Researcher: A tryptophan sits among acidic and basic residues on the strands of this site, in a DUF7668 domain-containing protein from Propionibacterium acidifaciens.

The target sequence is: MIRNENLPSSLVSSIQRIIDLIVEHNWAELSKDAPNSRVQWADMERELNSYGEDYATLPDDFIEKTHFGRLTSGGYWIDCPLWVVGHKTSDLEVQMEAFQKDSDAKWDIQIDDIRVP

The starting nanobody is: EVQLVESGGGLVQPGGSLRLSCAASGVTGPLYKQGWFRQAPGKGREFVATHLIRGGRIRTNYADSVKGRFTISRDNAGNSVYLQMNSLRAEDTAVYYCLFQAINPDDPFEIDEYWGQGTQVTVSS

Predicted structure:
């Protein structure tokens, strides 16, 4: 499939922050930054722990391995693989939706699942 | 042309049960997500339960507040989705909306999103 659109840069930054919080197991900040998520943090922690990889914060080029597109009602769907040390993707993906908030740079990111696709 | 019709709502006593149905017609393309959300008066729309569908594989997620009491299911074709609601509580009172998402047949990077008009569930003594 040929991709002919990019995500807004503010959304890319928001995705990076959300994924970094997940990798850091910072559920308290995730509850503040992604309060409308559709997944329980305990379930996410269990899934991360079950695979036992050395998950790393997202590299600057992470979008090259990220699948995304538009929702016709507005917003974006995003399937972002987690990365591991050594600059490579893992089998786990975080599946989320994003909707623009009232401010230009703020996004309502809603995590749907963490899974092997 | 796409229509989602919810049914099965009503008035029920605490501890009772209801079964919601949502029949979709006119949806084309592979399903991506389907399920239920609810909205109580003066509150935002809240996630209840969904099927997440990728490549024919289905993951089912529930809101913590309904886990163990509610069960989402679907028919074989996925044109209908159901919500069995048991052990109902006053806080389950809301308008319940079904959601269908399907991959656009003309653009695989676009997801078509459809909502029903809602069915009222009232849990009251």
């Amino acid at each position: 499939m040929i991709r002919n659109e990019n995500l807004p840069s503010s959304l890319v930054s928001s995705i990076q922050r959300i994924i970094d919080l997940i990798v850091e197991h910072n559920w308290a900040e995730l509850s503040k930054d992604a309060p409308n998520s559709r997944v329980q943090w305990a379930d996410m922690e269990r899934e991360l722990n079950s695979y036992g990889e050395d998950y790393a914060t997202l590299p600057d080029d992470f979008i090259e391995k990220t699948h995304f597109g538009r929702l016709t009602s507005g917003g974006y769907w995003i399937d972002c693989p987690l990365w591991v040390v050594g600059h490579k993707t893992s089998d786990l993906e975080v599946q989320m939706e994003a909707f623009q908030k009232d401010s230009d740079a703020k996004w309502d990111i809603q995590i749907d699942d963490i899974r092997v696709p | 042309e796409v229509q989602l019709v919810e049914s099965g709502g009503g008035l029920v006593q605490p501890g009772g049960s209801l079964r919601l149905s949502c029949a979709a017609s006119g949806v084309t393309g592979p399903l991506y997500k389907q399920g239920w959300f609810r909205q109580a008066p003066g509150k935002g729309r809240e996630f209840v339960a969904t099927h997440l569908i990728r490549g024919g594989r289905i993951r089912t997620n529930y809101a913590d507040s309904v886990k163990g009491r509610f069960t989402i299911s679907r028919d074989n074709a996925g044109n209908s989705v159901y919500l069995q609601m048991n052990s109902l509580r006053a806080e389950d009172t809301a308008v319940y909306y079904c959601l269908f998402q399907a991959i656009n047949p003309d653009d695989p990077f676009e997801i078509d999103e459809y909502w029903g008009q809602g069915t009222q569930v009232t849990v009251s003594s």

Numbering is sequential along each chain, with no antibody scheme. Mutations are always in the binder.

Modeller: Every structure and outcome here comes from computation, not measurement. Each candidate builds on the baseline, the best design so far, and replaces it only if predicted to bind better.

Researcher: Suppose someone swaps in L52R+R54K+R57M. Is that an upgrade?

Modeller: No, a large predicted downgrade. In the baseline's CDR2, L52 rests against target D112 and D113, R54 pairs with target D79, and R57 hydrogen-bonds to the backbone of target P117. The candidate has no reliable docking arrangement, so the cause is unclear.

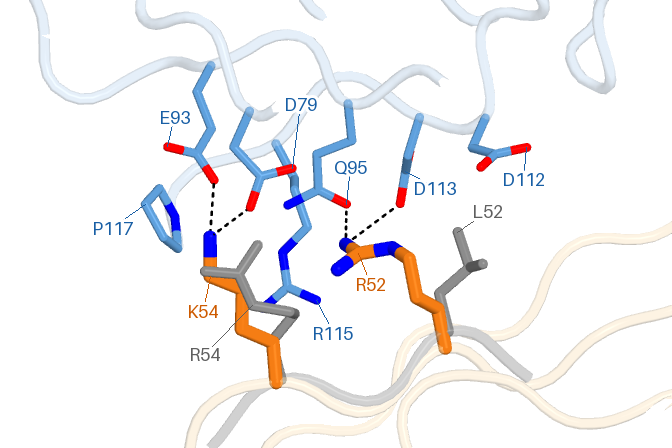
L52R and R54K near target D79, D112 and D113, with old side chains gray, new ones orange and target residues blue. In every panel, a dashed line is a polar contact in that particular model; the description keeps to bonds found in a majority of the models.

Researcher: Is Y32K+L52K+F109H a tighter or a looser binder?

Modeller: Looser, in the prediction. K32 in CDR1 gains a salt bridge to target D79, and K52 keeps target D112 but loses D113. In CDR3, H109 retains its backbone hydrogen bonds while giving up packing on target M1 and R3. Lost packing may outweigh the new charge pairing.

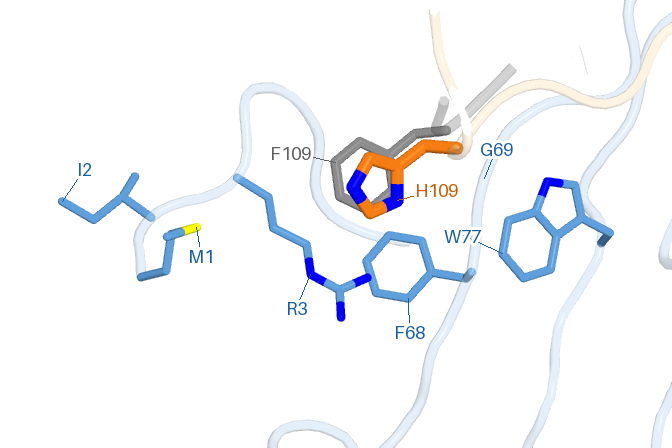
F109H beside target M1, R3 and W77.

Researcher: Is the effect of L52I+E113Y on affinity positive, negative or null?

Modeller: Strongly negative, as modelled. Binder E113 in CDR3 normally hydrogen-bonds to target T72 and S73. A bulky ring there, or different branching at binder 52, might fit poorly, but no dependable pose emerges to tell us.

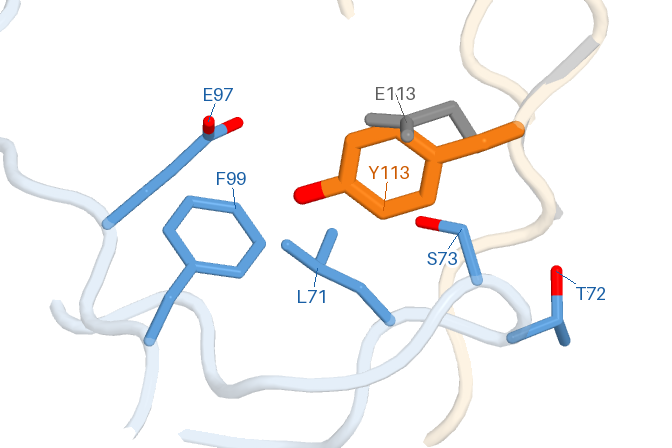
E113Y laid onto the earlier pose, near target T72, S73 and E97.

Researcher: Will G55Y+F109Y+E110I engage the target more strongly?

Modeller: Yes, it is predicted to, and it becomes the baseline. Y55 gives CDR2 a ring against target P117, where glycine had no steady contact. Y109 packs on target R3 and W77 in place of M1 and R3, while I110 only grazes target T72, which the glutamate lay against. Aromatic packing may help, but the credit is shared.

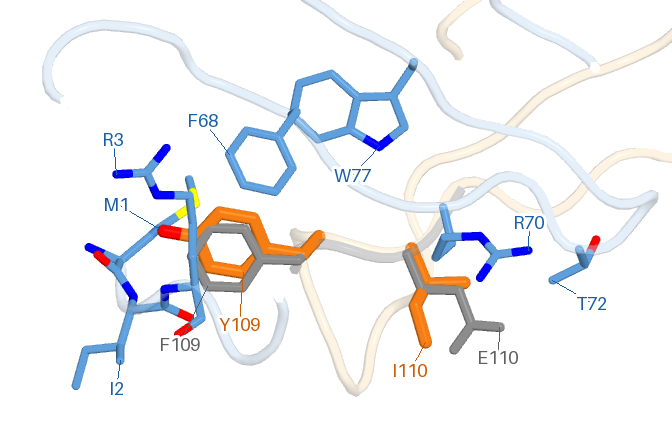
F109Y and E110I near target R3, T72 and W77.

Researcher: Would K33E lose grip on the target?

Modeller: Yes, its predicted grip loosens greatly, with no trustworthy pose. K33 in CDR1 forms salt bridges with target E97 and D112, despite target R38 nearby. Reversing its charge probably turns both attractions into repulsion.

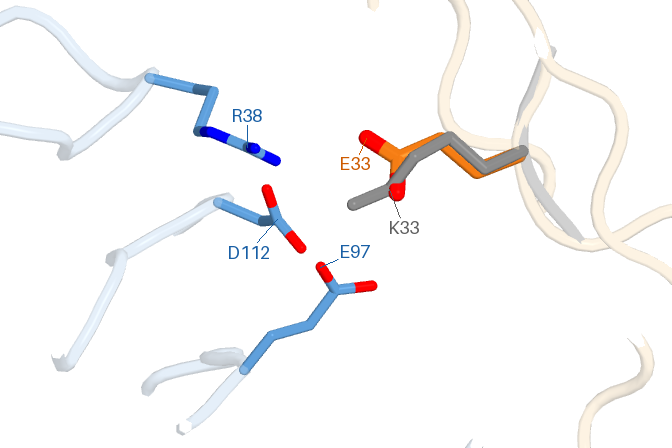
K33E laid onto the earlier pose, among target R38, E97 and D112.

Researcher: Claim: K33E+D107N beats the baseline. Agree?

Modeller: Disagree; it is expected to bind far worse, and again cannot be placed reliably. D107 in CDR3 has no steady target contact, and neutralizing it does not make up for the charge reversal.

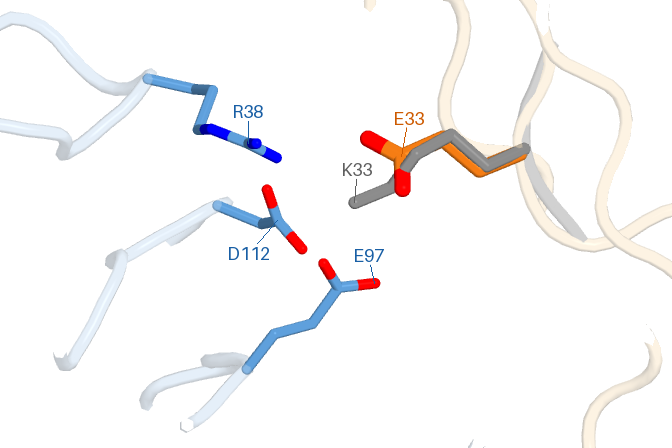
K33E from this pair, laid onto the earlier pose by target R38, E97 and D112.

Researcher: Would Q101R be an upgrade?

Modeller: No, a predicted downgrade. This CDR3 residue trades a hydrogen bond with target E97 for a salt bridge, which sounds favorable. The contacts don't explain the loss, though arginine may crowd an acid that binder K33 already serves.

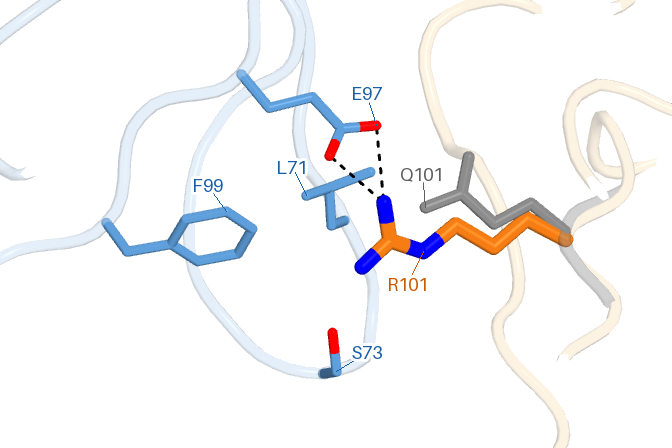
Q101R near target L71, E97 and F99.

Researcher: Is L52Q+R59N+D112G tighter or looser?

Modeller: Predicted looser. Q52 no longer packs on target D113, and N59 in CDR2 reduces a salt bridge with that same acid to a hydrogen bond. Binder position 112 only brushes target T72 either way. Weaker engagement of target D113 is a plausible cause.

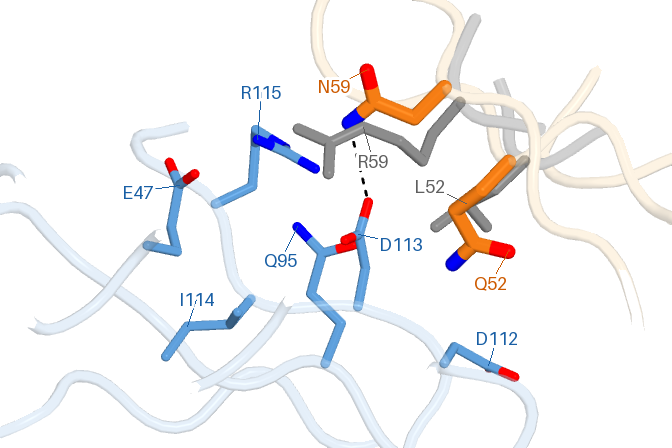
R59N and L52Q beside target D112, D113 and R115.

Researcher: Is the effect of Y32R+P108E positive, negative or null?

Modeller: Positive in the model, so both mutations enter the baseline. Y32 hardly reached the target's acids, whereas R32 forms a salt bridge with target E97. Binder R54 also picks up target E93. Position 108 in CDR3 stays marginal to target W77, so arginine is the likelier contributor, though this pair cannot prove it.

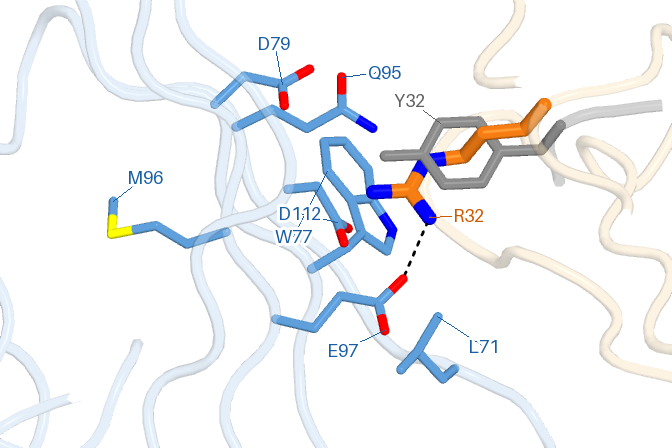
Y32R near target D79, Q95 and E97.

Researcher: Will R32K+R59D engage more strongly?

Modeller: No, less strongly, by prediction. The shorter K32 loses target E97. D59 gains a salt bridge to target R115 but puts a negative charge beside target D113, formerly its position's partner. Either change could be responsible.

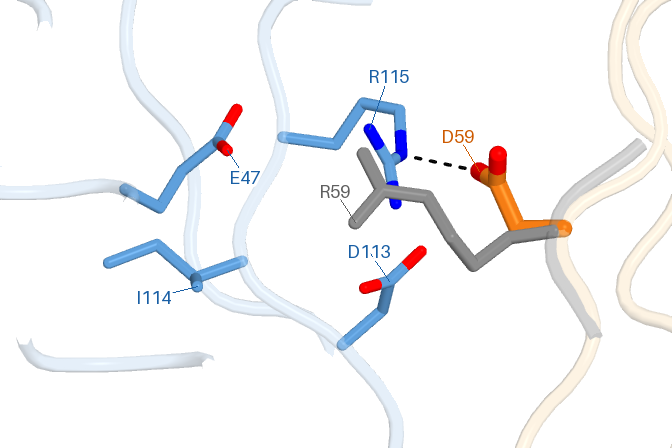
R59D near target D113 and R115.

Researcher: Would R54K lose grip?

Modeller: No, its predicted grip is about the same. Arginine pairs with target E93 and contacts Q95, R115 and P117. Lysine drops the latter contacts but bridges target D79 and E93, suggesting that either positive side chain suits this acidic patch.

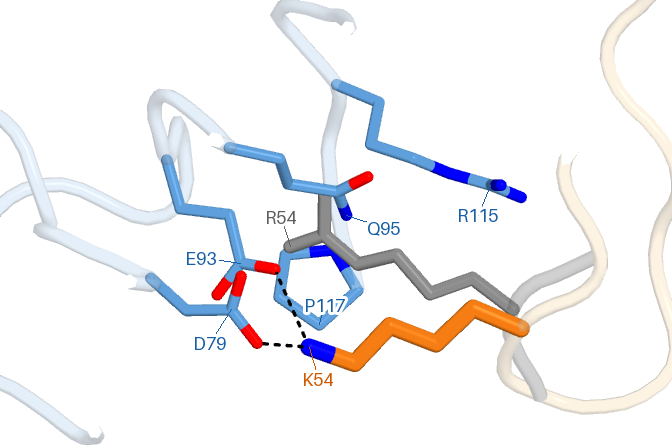
R54K near target D79, E93 and Q95.

Researcher: Claim: Y55G+Y109G binds better. Agree?

Modeller: Disagree; it is computed to be about equal. Packing on target P117 and R3 disappears, yet G109 keeps its backbone hydrogen bonds to target R70 and W77. The main chain may matter most there, which cautions against crediting the rings for the earlier gain.

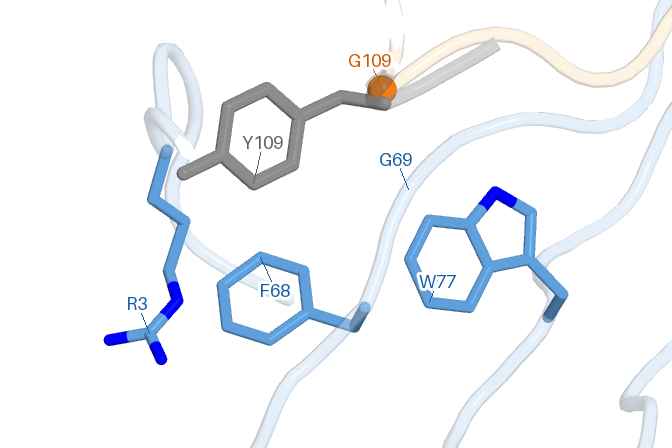
Y109G beside target R3, F68 and W77.

Researcher: Suppose we take I110L+I111L. An upgrade?

Modeller: No, more of a wash in predicted binding. L110 settles against target R70 and T72. L111, like isoleucine, pairs its backbone with those residues and packs on target L71 and W77, so either hydrophobic shape seems to fit. Meanwhile binder R32 switches from target E97 to D79.

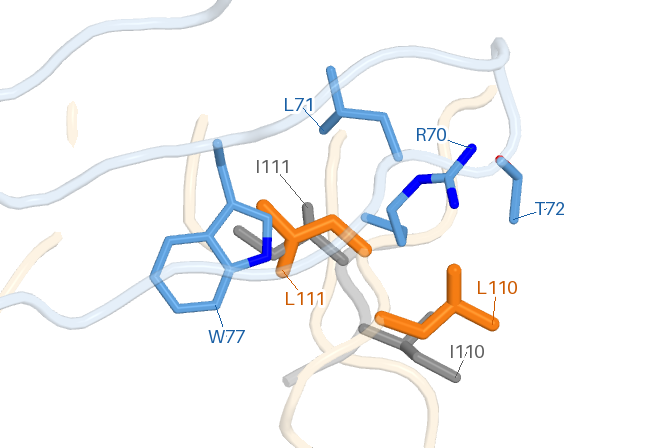
I111L and I110L along target R70, L71, T72 and W77.

Researcher: Is R32S+R54K tighter or looser?

Modeller: Neither; predicted affinity roughly matches the baseline. S32 loses the salt bridge to target E97, K54 pairs with target D79, and binder Y55 gains a hydrogen bond to target E93. These shifts may compensate; the bridge from R32 is evidently not indispensable.

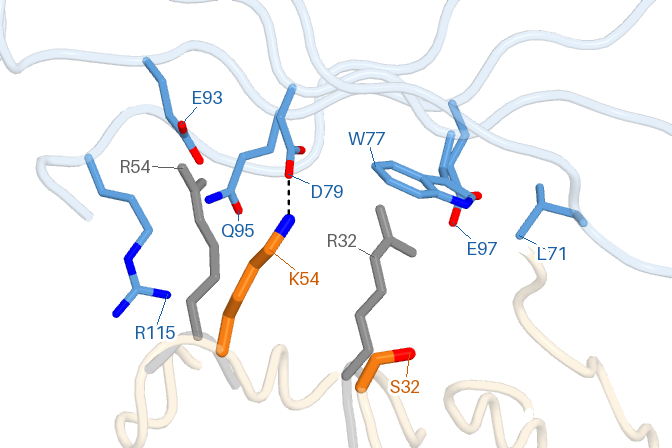
R54K and R32S near target D79, E93 and E97.

Researcher: Is the effect of R57S positive, negative or null?

Modeller: Positive, as predicted, making this the baseline. R57 held a positive charge close to target R115, and the small, neutral serine hydrogen-bonds to it instead. Binder R54 lets go of target E93 and gains a backbone hydrogen bond with R115, while Y55 engages E93. Relief of repulsion probably lets CDR2 sit better.

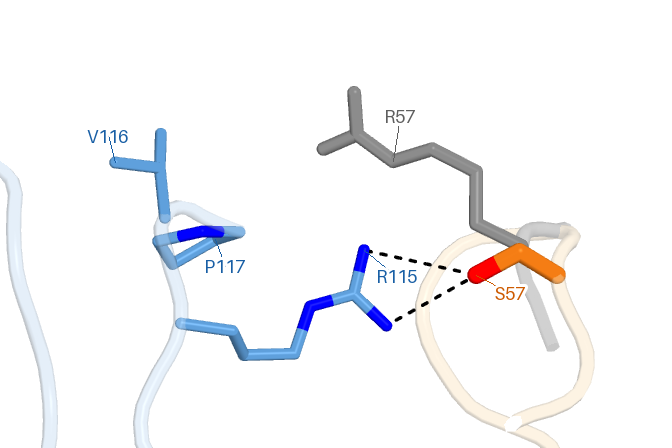
R57S beside target R115, V116 and P117.

Researcher: Will R32Y engage more strongly?

Modeller: No, it is expected to engage less strongly. Tyrosine gives up the salt bridge to target E97 and scarcely reaches D79, and binder Y55 loses its packing on target E93. This single mutation supports arginine over tyrosine, although serine's tolerance alongside R54K suggests charge is not the whole explanation.

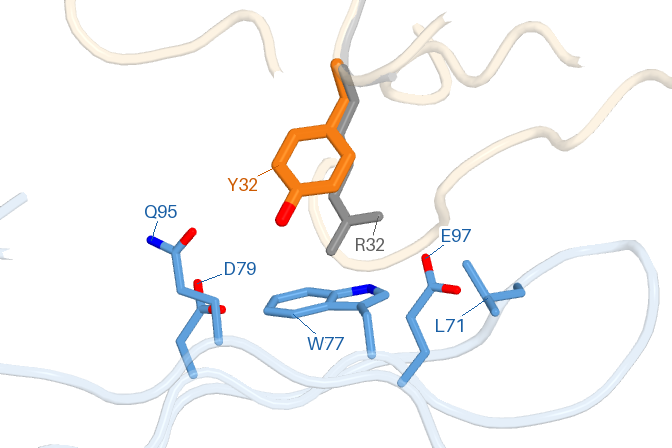
R32Y near target W77, D79 and E97.

Researcher: Which design comes out best, and what does this target want?

Modeller: The best carries Y32R+G55Y+R57S+P108E+F109Y+E110I. It has a confidently modelled interface and is predicted to bind far better than the start.

Its sequence is: EVQLVESGGGLVQPGGSLRLSCAASGVTGPLRKQGWFRQAPGKGREFVATHLIRYGSIRTNYADSVKGRFTISRDNAGNSVYLQMNSLRAEDTAVYYCLFQAINPDDEYIIDEYWGQGTQVTVSS

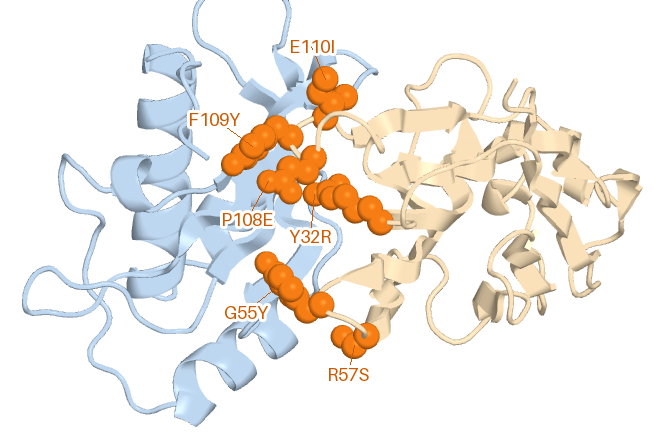
The whole final complex, with the target pale blue, the binder pale orange and side chains that differ from the start as orange spheres.

The predictions favor positive charge facing the target's acids: binder K33 at E97 and D112, R32 at E97, arginine or lysine at binder 54 near D79 and E93, and probably R59 at D113. Beside target R115, they prefer a small, neutral hydrogen-bonding residue at binder 57.

Along target R70 to T72, the modelled interface relies on backbone pairing from binder 109 and 111, with isoleucine or leucine at 111 against target L71 and W77. Framework F37 and F47 pack on target R38 throughout the successive baselines' shared site, though neither is varied.

The predictions argue against an acid at binder 33, arginine at 57 or 101, and tyrosine at 32. Keeping binder L52 also looks prudent: every candidate replacing it fares worse, though always with other mutations present.